A phenylalanine sits on a helix of our target, the protein component of bacterial ribonuclease P, in a hydrophobic patch bordered by arginines and lysines. That is the site we are looking at, with a minibinder of 90 residues.

Here is the target: MERLQSHRDFVTVLKRRRKAGGKDIVVHYLVPDDHHDDDDRTVHRRLGLAVSKSVGHAVTRNTVKRRFRVLARAHEDLLPAHCDIVLRAKPSAATASFASLDQQIAKAFATVAHKVAEA

And here is the starting binder: QEEEFLELNQWDFDFDGGPDNPIFHRYLQVIMTFLDIFEEDDMTEEQRALFDRATKAFLAAIDSGSPEYYAELESYAEEMLEYIREYEQQ

Structure prediction before any mutation:
């Protein structure tokens, strides 16, 4: 899973106003309009993280970011082959267990795939 | 007042790019703070329209560099800050 590269990429995802959420997280998503025929067999997924400072101190925020990267990579195959996402931590993410975040991210990614298939 | 606006720093963003224009970093801070407080499902129609205009102006400004779009973005960001301040007072 690749990373979003700029503030522009973040706002492009947020502007779409599509999301799937859990108790401690929100997944904002966008399927890019530009789709090459030769790329139908490829995977291109990009991730941005947004962690509020109300989550805690820098050590706590860095821990949440690392957990989000690990868990998003672990469940990447549940997402559409071509998507950009912003994974946002609610303040309560600071006290969520790793197992709870694992289940929430997996469920949110599956929900994204379902919503994209319905569009 | 502008200094207070530009000092809003409520979010760590994680992306692969190097430091962008610090003005766009600050405007993203305002947009994310607004979105976090006034969740999309709970926004009024007026708040949703403001969010849509602010994000559109953001992209137009960053893509074109035109002073007109920077001025629009600044205006919409100031409106968002008024909503944020009112929320914090309640």
């Amino acid at each position: 899973m690749e990373r979003l590269q700029s503030h522009r990429d973040f706002v492009t995802v947020l502007k779409r106003r599509r999301k799937a959420g859990g108790k401690d997280i929100v997944v904002h998503y966008l399927v890019p309009d530009d789709h090459h025929d030769d790329d139908d067999r490829t995977v291109h997924r990009r991730l941005g993280l947004a962690v509020s400072k109300s989550v805690g101190h820098a050590v706590t925020r860095n821990t949440v970011k690392r957990r989000f990267r690990v868990l998003a990579r672990a469940h990447e195959d549940l997402l559409p082959a071509h998507c950009d996402i912003v994974l946002r931590a609610k303040p309560s993410a600071a006290t969520a267990s790793f197992a709870s975040l694992d289940q929430q991210i997996a469920k949110a990614f599956a929900t994204v795939a379902h919503k994209v298939a319905e569009a | 007042q502008e200094e207070e606006f530009l000092e809003l720093n409520q979010w760590d963003f994680d992306f692969d790019g190097g430091p962008d224009n610090p003005i766009f970093h600050r405007y993203l801070q305002v947009i994310m703070t607004f979105l976090d407080i006034f969740e999309e499902d709970d926004m009024t129609e007026e708040q949703r329209a403001l969010f849509d205009r602010a994000t559109k102006a953001f992209l137009a400004a960053i893509d074109s560099g035109s002073p007109e779009y920077y001025a629009e973005l600044e205006s919409y960001a100031e409106e968002m800050l008024e909503y944020i301040r009112e929320y914090e007072q309640q």

Every structure and every shift in binding I describe is computed, not measured. Each mutant is made from the best design so far, which I call the parent, and the changes are always in the binder.

## Mutant 1

With aspartate 16 to methionine and leucine 35 to arginine, the binder is expected to bind far less tightly. Loop residue 16 loses its backbone hydrogen bond to target Leu4, residue 35 in the second helix stops grazing target Leu14 and His28, and the whole binder shifts. Either change could be responsible, and we keep neither.

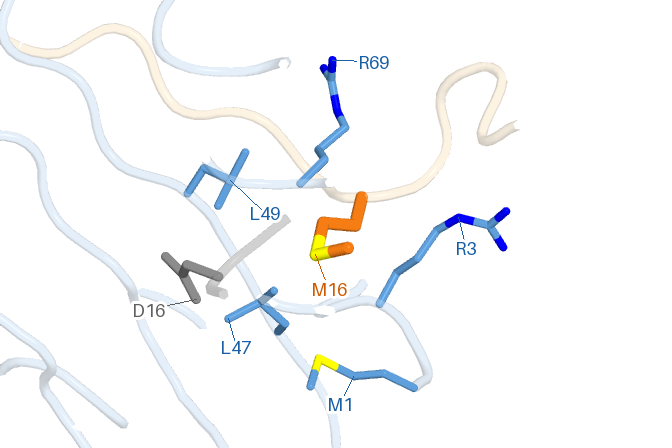
Aspartate 16 to methionine near target Arg3, Leu49 and Arg69, with the old binder laid onto the new pose, the old side chain gray, the new one orange and target residues blue. Dashes in these pictures mark polar contacts in a single prediction; the text counts only contacts that most of the models share.

## Mutant 2

For aspartate 16 to alanine and proline 19 to aspartate, the prediction is improved binding. Ala16 keeps the backbone bond to target Leu4 and adds contact with Gln5, while Asp19 meets target Ser6, where proline had no lasting partner. The loop probably fits this stretch better, and this mutant becomes the parent.

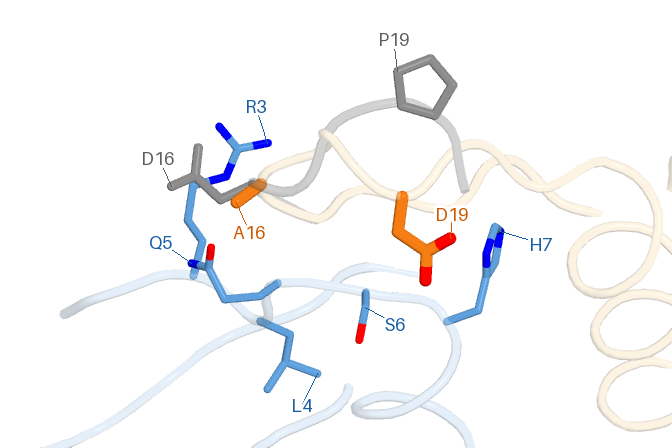
Aspartate 16 to alanine and proline 19 to aspartate, beside target Arg3 through His7.

## Mutant 3

Following aspartate 14 to glutamate, phenylalanine 15 to methionine and leucine 59 to phenylalanine, the complex shows better predicted binding. On the binder's strand, the longer Glu14 keeps its salt bridges to target Arg3 and Arg69 and now lies against Arg69. Met15 covers less than phenylalanine did but still touches target Phe10. In the third helix, the larger Phe59 extends to target Thr12. We cannot divide the credit, and all three changes enter the parent.

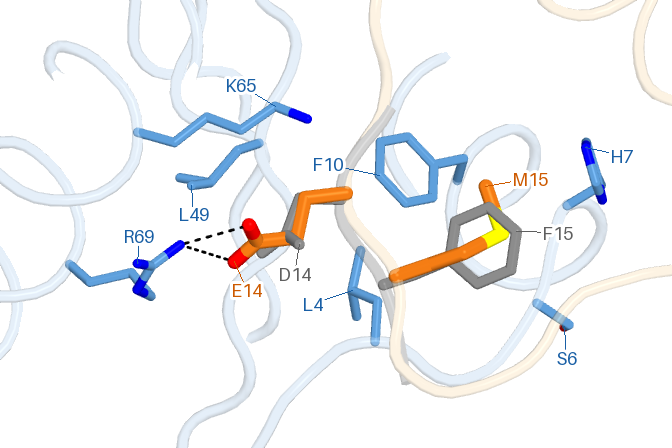
Aspartate 14 to glutamate and phenylalanine 15 to methionine, with target His7, Phe10, Leu49 and Arg69.

## Mutant 4

The model suggests that aspartate 12 to glutamine, leucine 28 to threonine and phenylalanine 38 to threonine leave affinity much lower. Neutral Gln12 still hydrogen-bonds to target Arg61, but the salt bridges to Arg61 and Lys65 disappear. The smaller Thr28 no longer reaches target Phe10. Both losses plausibly matter, and the parent stays.

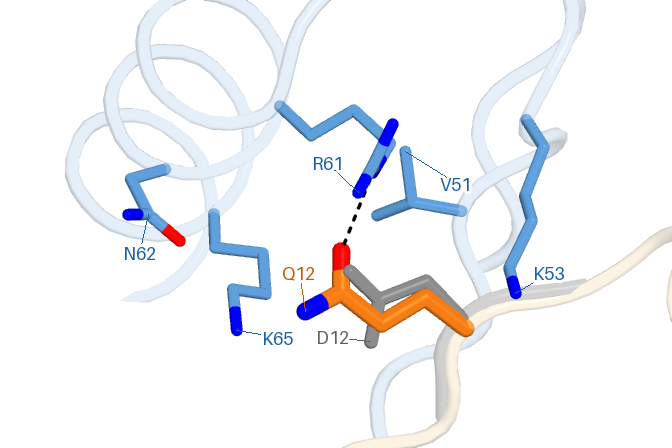
Aspartate 12 to glutamine, with target Val51, Arg61 and Lys65.

## Mutant 5

Alanine 16 to threonine, arginine 48 to glutamine and phenylalanine 58 to leucine appear to impair predicted binding severely. Thr16 loses contact with target Gln5, and Leu58, in the third helix, loses target Arg8. Gln48 removes a positive charge near target Arg17, but any relief seems outweighed.

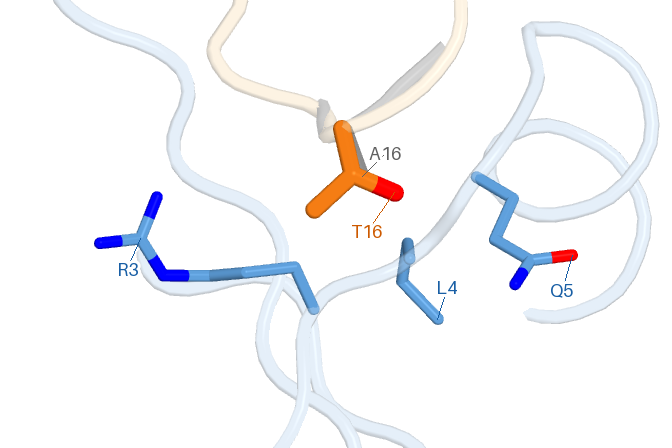
Alanine 16 to threonine, beside target Arg3, Leu4 and Gln5.

## Mutant 6

Carrying tyrosine 27 to glutamine, arginine 48 to glutamine and phenylalanine 58 to leucine, the binder is predicted to bind far worse than the parent. Both aromatic rings used to rest on target Val11. Now Gln27 lets go and Leu58 only brushes it, so uncovering that hydrophobic side chain is a likely cost.

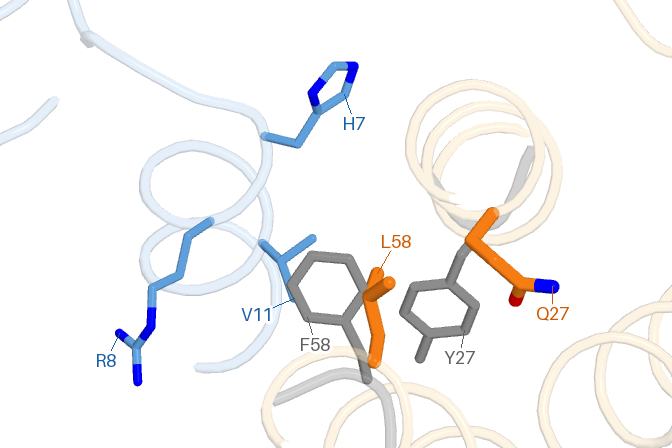
Phenylalanine 58 to leucine and tyrosine 27 to glutamine, with target His7, Arg8 and Val11.

## Mutant 7

With glutamine 10 to histidine, glutamate 14 to arginine and leucine 35 to alanine, we expect much looser binding. Positions 10 and 14 keep their backbone bonds, but Arg14 brings a positive charge where an acid paired with target Arg3 and Arg69. Ala35 also gives up leucine's contacts with target Leu14, Arg17 and His28.

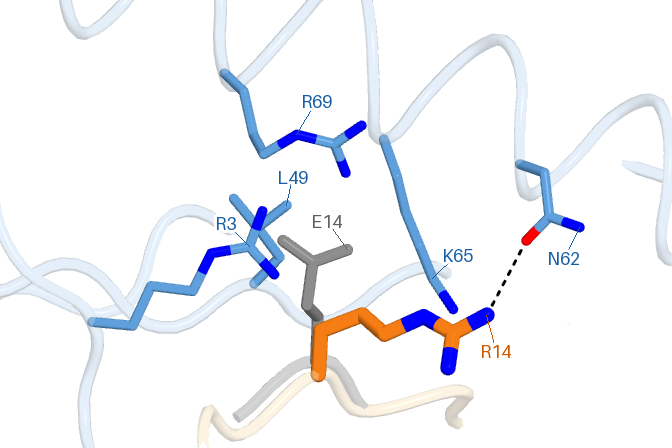
Glutamate 14 to arginine, among target Arg3, Leu49, Lys65 and Arg69.

## Mutant 8

For glutamine 1 to proline and phenylalanine 38 to threonine, the prediction is weakened binding. Neither loop position holds on to the target, before or after. The binder's Glu40 and Asp52 do lose their salt bridges to target Arg17, so the effect may be indirect.

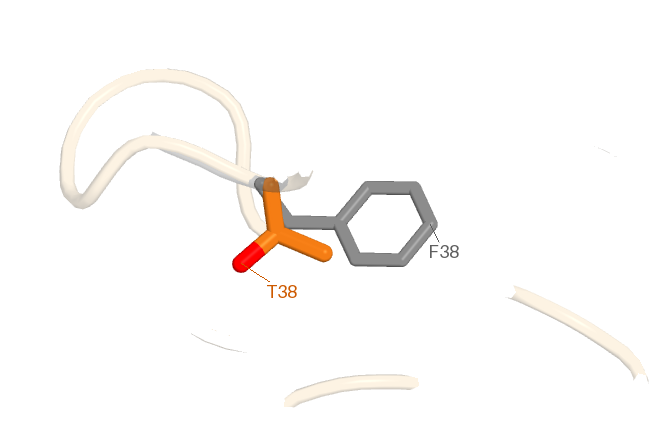
Phenylalanine 38 to threonine, with no target residue near enough to draw.

## Mutant 9

Following asparagine 9 to alanine and aspartate 36 to glutamate, the modelled complex shows impaired binding. Ala9 drops a hydrogen bond to target Lys53, while Glu36 preserves the salt bridge to target Arg88. Nearby, the binder's Leu35 slips off target Arg17. These contacts don't single out a cause.

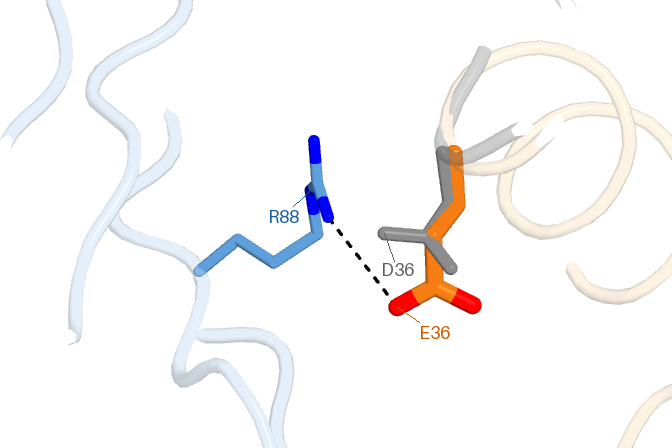
Aspartate 36 to glutamate, beside target Arg88.

## Mutant 10

The model suggests that asparagine 9 to alanine, glycine 17 to glutamate and glutamate 39 to aspartate leave affinity about where it was. Glu17 retains the backbone bond to target Gln5, and Asp39 still pairs with target Lys19. Position 9 again loses its bond to target Lys53, so that bond looks dispensable here. With no gain, we keep the parent.

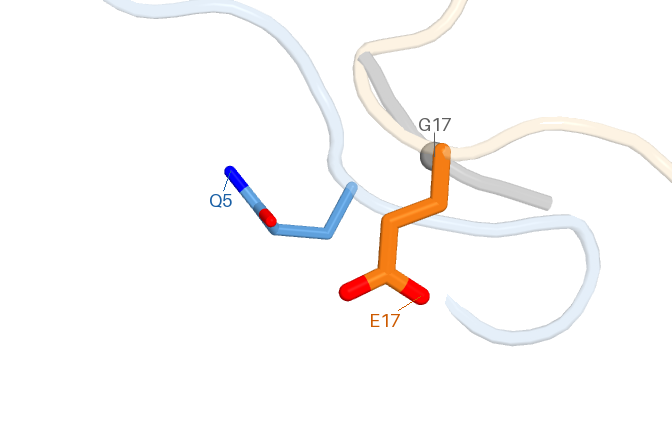
Glycine 17 to glutamate, beside target Gln5.

## Mutant 11

Aspartate 12 to glutamate and methionine 15 to glycine appear to have little effect on computed binding. Glu12 maintains the salt bridges to target Arg61 and Lys65. Gly15 trades side-chain contacts for backbone bonds to target Gln5 and Ser6, and the binder's Ala16 leaves target Leu4 for His7 and Phe10. That rearrangement may compensate for the missing methionine.

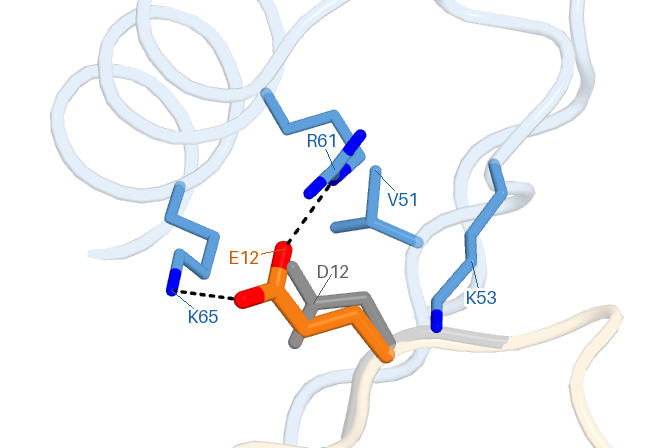
Aspartate 12 to glutamate, with target Val51, Lys53, Arg61 and Lys65.

## Mutant 12

Carrying glutamate 14 to alanine, leucine 35 to glutamate and phenylalanine 51 to tyrosine, the binder is predicted to bind much worse. Ala14 cannot form salt bridges with target Arg3 and Arg69. Glu35 gains one with target Arg17, but the binder's Glu40 and Asp52 lose theirs, and leucine's hydrophobic contacts go too. A hydrogen bond from Tyr51 to the backbone of target Leu14 apparently cannot make up the difference.

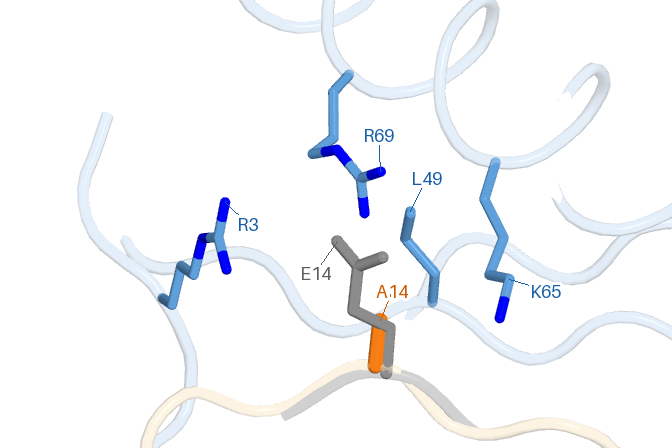
Glutamate 14 to alanine, with target Arg3, Leu49, Lys65 and Arg69.

## Mutant 13

With glycine 18 to alanine and aspartate 19 to lysine, the binder is expected to bind about as tightly. Ala18 keeps the backbone bond to target Gln5, while residue 19 goes from hydrogen-bonding with target His7 to skimming it. A negative charge at 19 seems unnecessary.

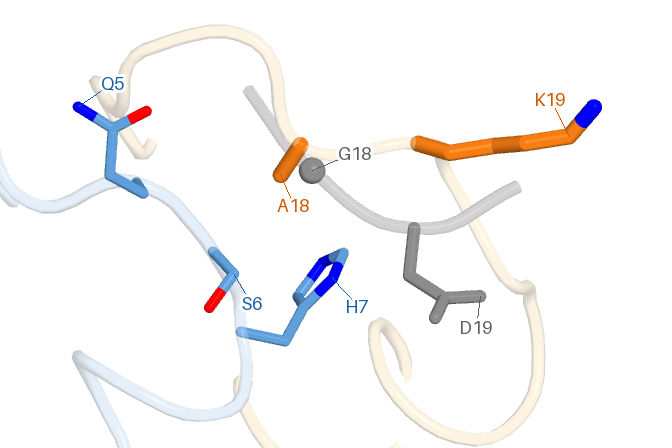
Glycine 18 to alanine and aspartate 19 to lysine, beside target Gln5, Ser6 and His7.

## Mutant 14

For methionine 15 to glycine and phenylalanine 58 to alanine, the prediction is weaker binding. The loop rearranges much as in mutant 11, where Gly15 was tolerated alongside a different change. Suspicion therefore falls on Ala58, which reaches neither Arg8 nor Val11 of the target.

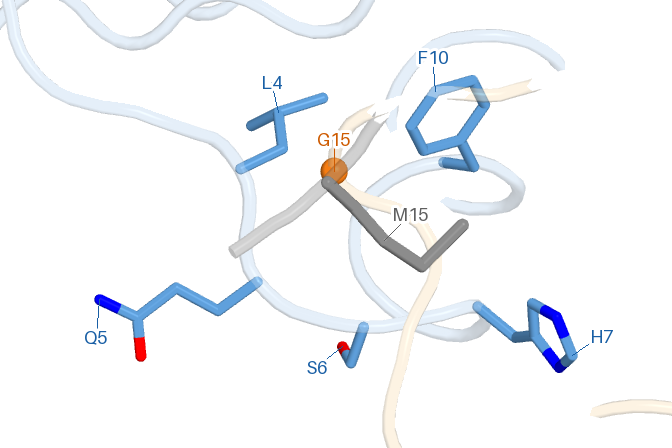
Methionine 15 to glycine, with target Gln5, Ser6, His7 and Phe10.

## Mutant 15

Following threonine 55 to leucine and phenylalanine 58 to isoleucine, predicted binding drops sharply. Leu55 adds contact with target Leu14, but Ile58 loses target Arg8. The binder's Tyr27 and Leu28 also part from target Val11 and His7, respectively, suggesting that the new shapes disturb the neighbouring helix.

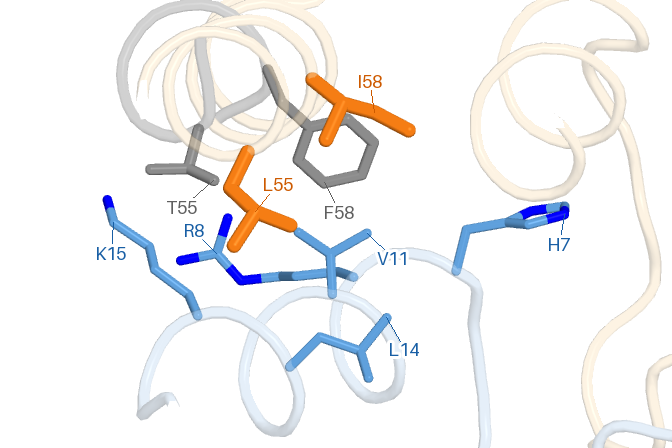
Threonine 55 to leucine and phenylalanine 58 to isoleucine, with target Arg8, Val11, Leu14 and Lys15.

## Mutant 16

The model suggests that tryptophan 11 to serine, glutamate 14 to tryptophan and glycine 17 to glutamine leave affinity far lower. Little Ser11 cannot replace a broad ring lying across target Ala50, Val51, Ser52 and Arg88. Trp14 touches target Arg3 and Arg69 but offers them no opposite charge. Gln17 keeps its backbone bond, so the strand changes are the likelier causes.

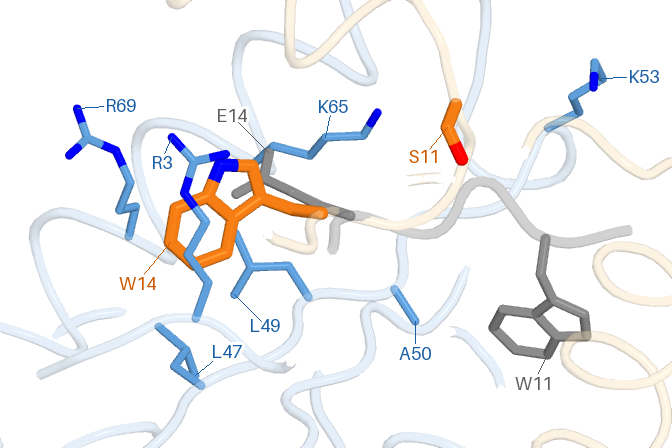
Glutamate 14 to tryptophan and tryptophan 11 to serine, with target Arg3, Leu49, Ala50 and Arg69.

## Mutant 17

Aspartate 36 to histidine, phenylalanine 58 to leucine and phenylalanine 59 to glutamine appear to impair computed binding. His36 replaces the salt bridge to target Arg88 with a hydrogen bond, and Leu58 again loses target Arg8. Gln59 hydrogen-bonds to target Thr12 and Lys15, perhaps a poor exchange for a ring spread along that helix.

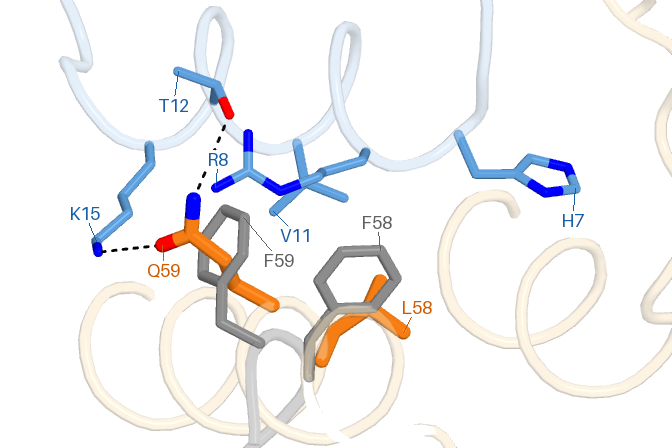
Phenylalanine 59 to glutamine and phenylalanine 58 to leucine, with target Arg8, Val11, Thr12 and Lys15.

## Mutant 18

Carrying alanine 16 to proline, phenylalanine 24 to leucine and phenylalanine 58 to leucine, the binder is predicted to bind far worse. Proline has no amide hydrogen to donate, which may explain why the backbone bond to target Leu4 vanishes. Leu24 still meets target His7, but Leu58 falls short of target Arg8.

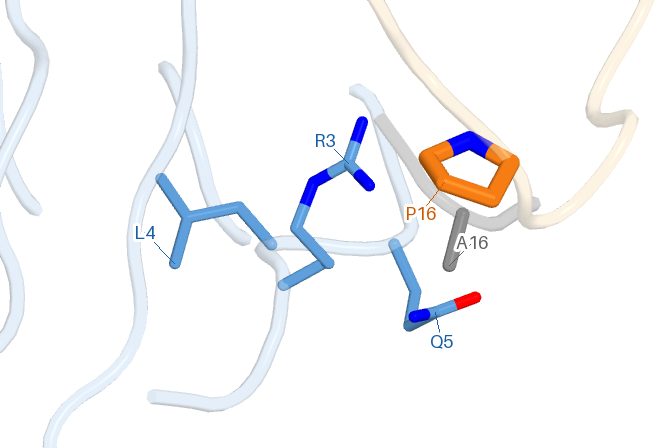
Alanine 16 to proline, beside target Arg3, Leu4 and Gln5.

## Mutant 19

With glycine 18 to histidine and phenylalanine 58 to tyrosine, binding is expected to stay about the same. His18 loses the backbone bond to target Gln5. Tyr58 keeps a ring against target Arg8 and Val11 and adds a hydrogen bond to the Arg8 backbone, consistent with a preference for aromatics here. The parent stands.

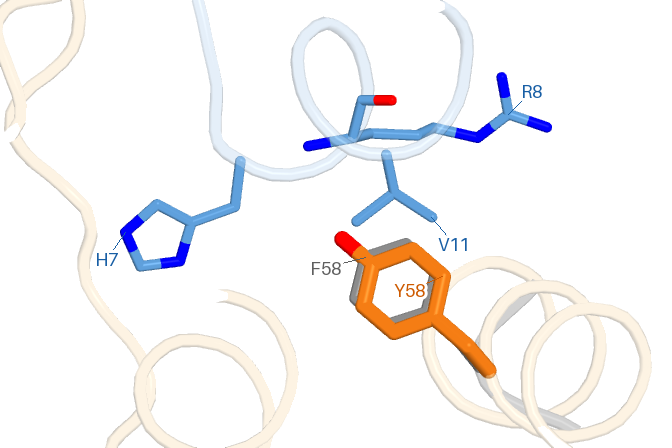
Phenylalanine 58 to tyrosine, with target His7, Arg8 and Val11.

## What the target wants

Our best design is mutant 3, which is predicted to bind better than the start and carries Glu14, Met15, Ala16, Asp19 and Phe59.

Here is its sequence: QEEEFLELNQWDFEMAGGDDNPIFHRYLQVIMTFLDIFEEDDMTEEQRALFDRATKAFFAAIDSGSPEYYAELESYAEEMLEYIREYEQQ

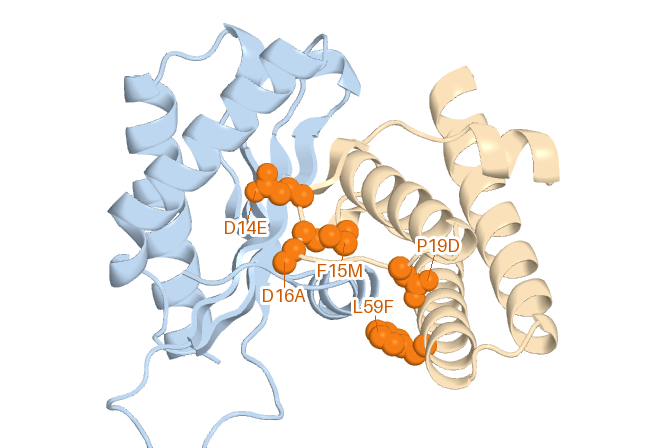
The whole final complex, with the target pale blue, the binder pale orange and side chains that differ from the start as orange spheres.

Because the changes always came in groups, advice about single positions is inference. The predictions favor a binder strand paired with the target's backbone at Leu49 and Val51, with tryptophan at 11 and acids at 12 and 14, the first facing target Arg61 and Lys65, the second Arg3 and Arg69. In the following loop, they favor a small alanine at 16 and backbone hydrogen bonds, with more freedom at 15 and at 17 through 19.

Against the target's helix, they favor aromatic rings at binder positions 27, 58 and 59 around target Val11, and leucines at 28 and 35 on target Phe10 and Leu14. Acids at binder positions 36, 39, 40 and 52 answer the target's basic rim of Arg88, Lys19 and Arg17. They argue against removing the strand's negative charges, putting methionine, threonine or proline at 16, or giving up the ring at 58.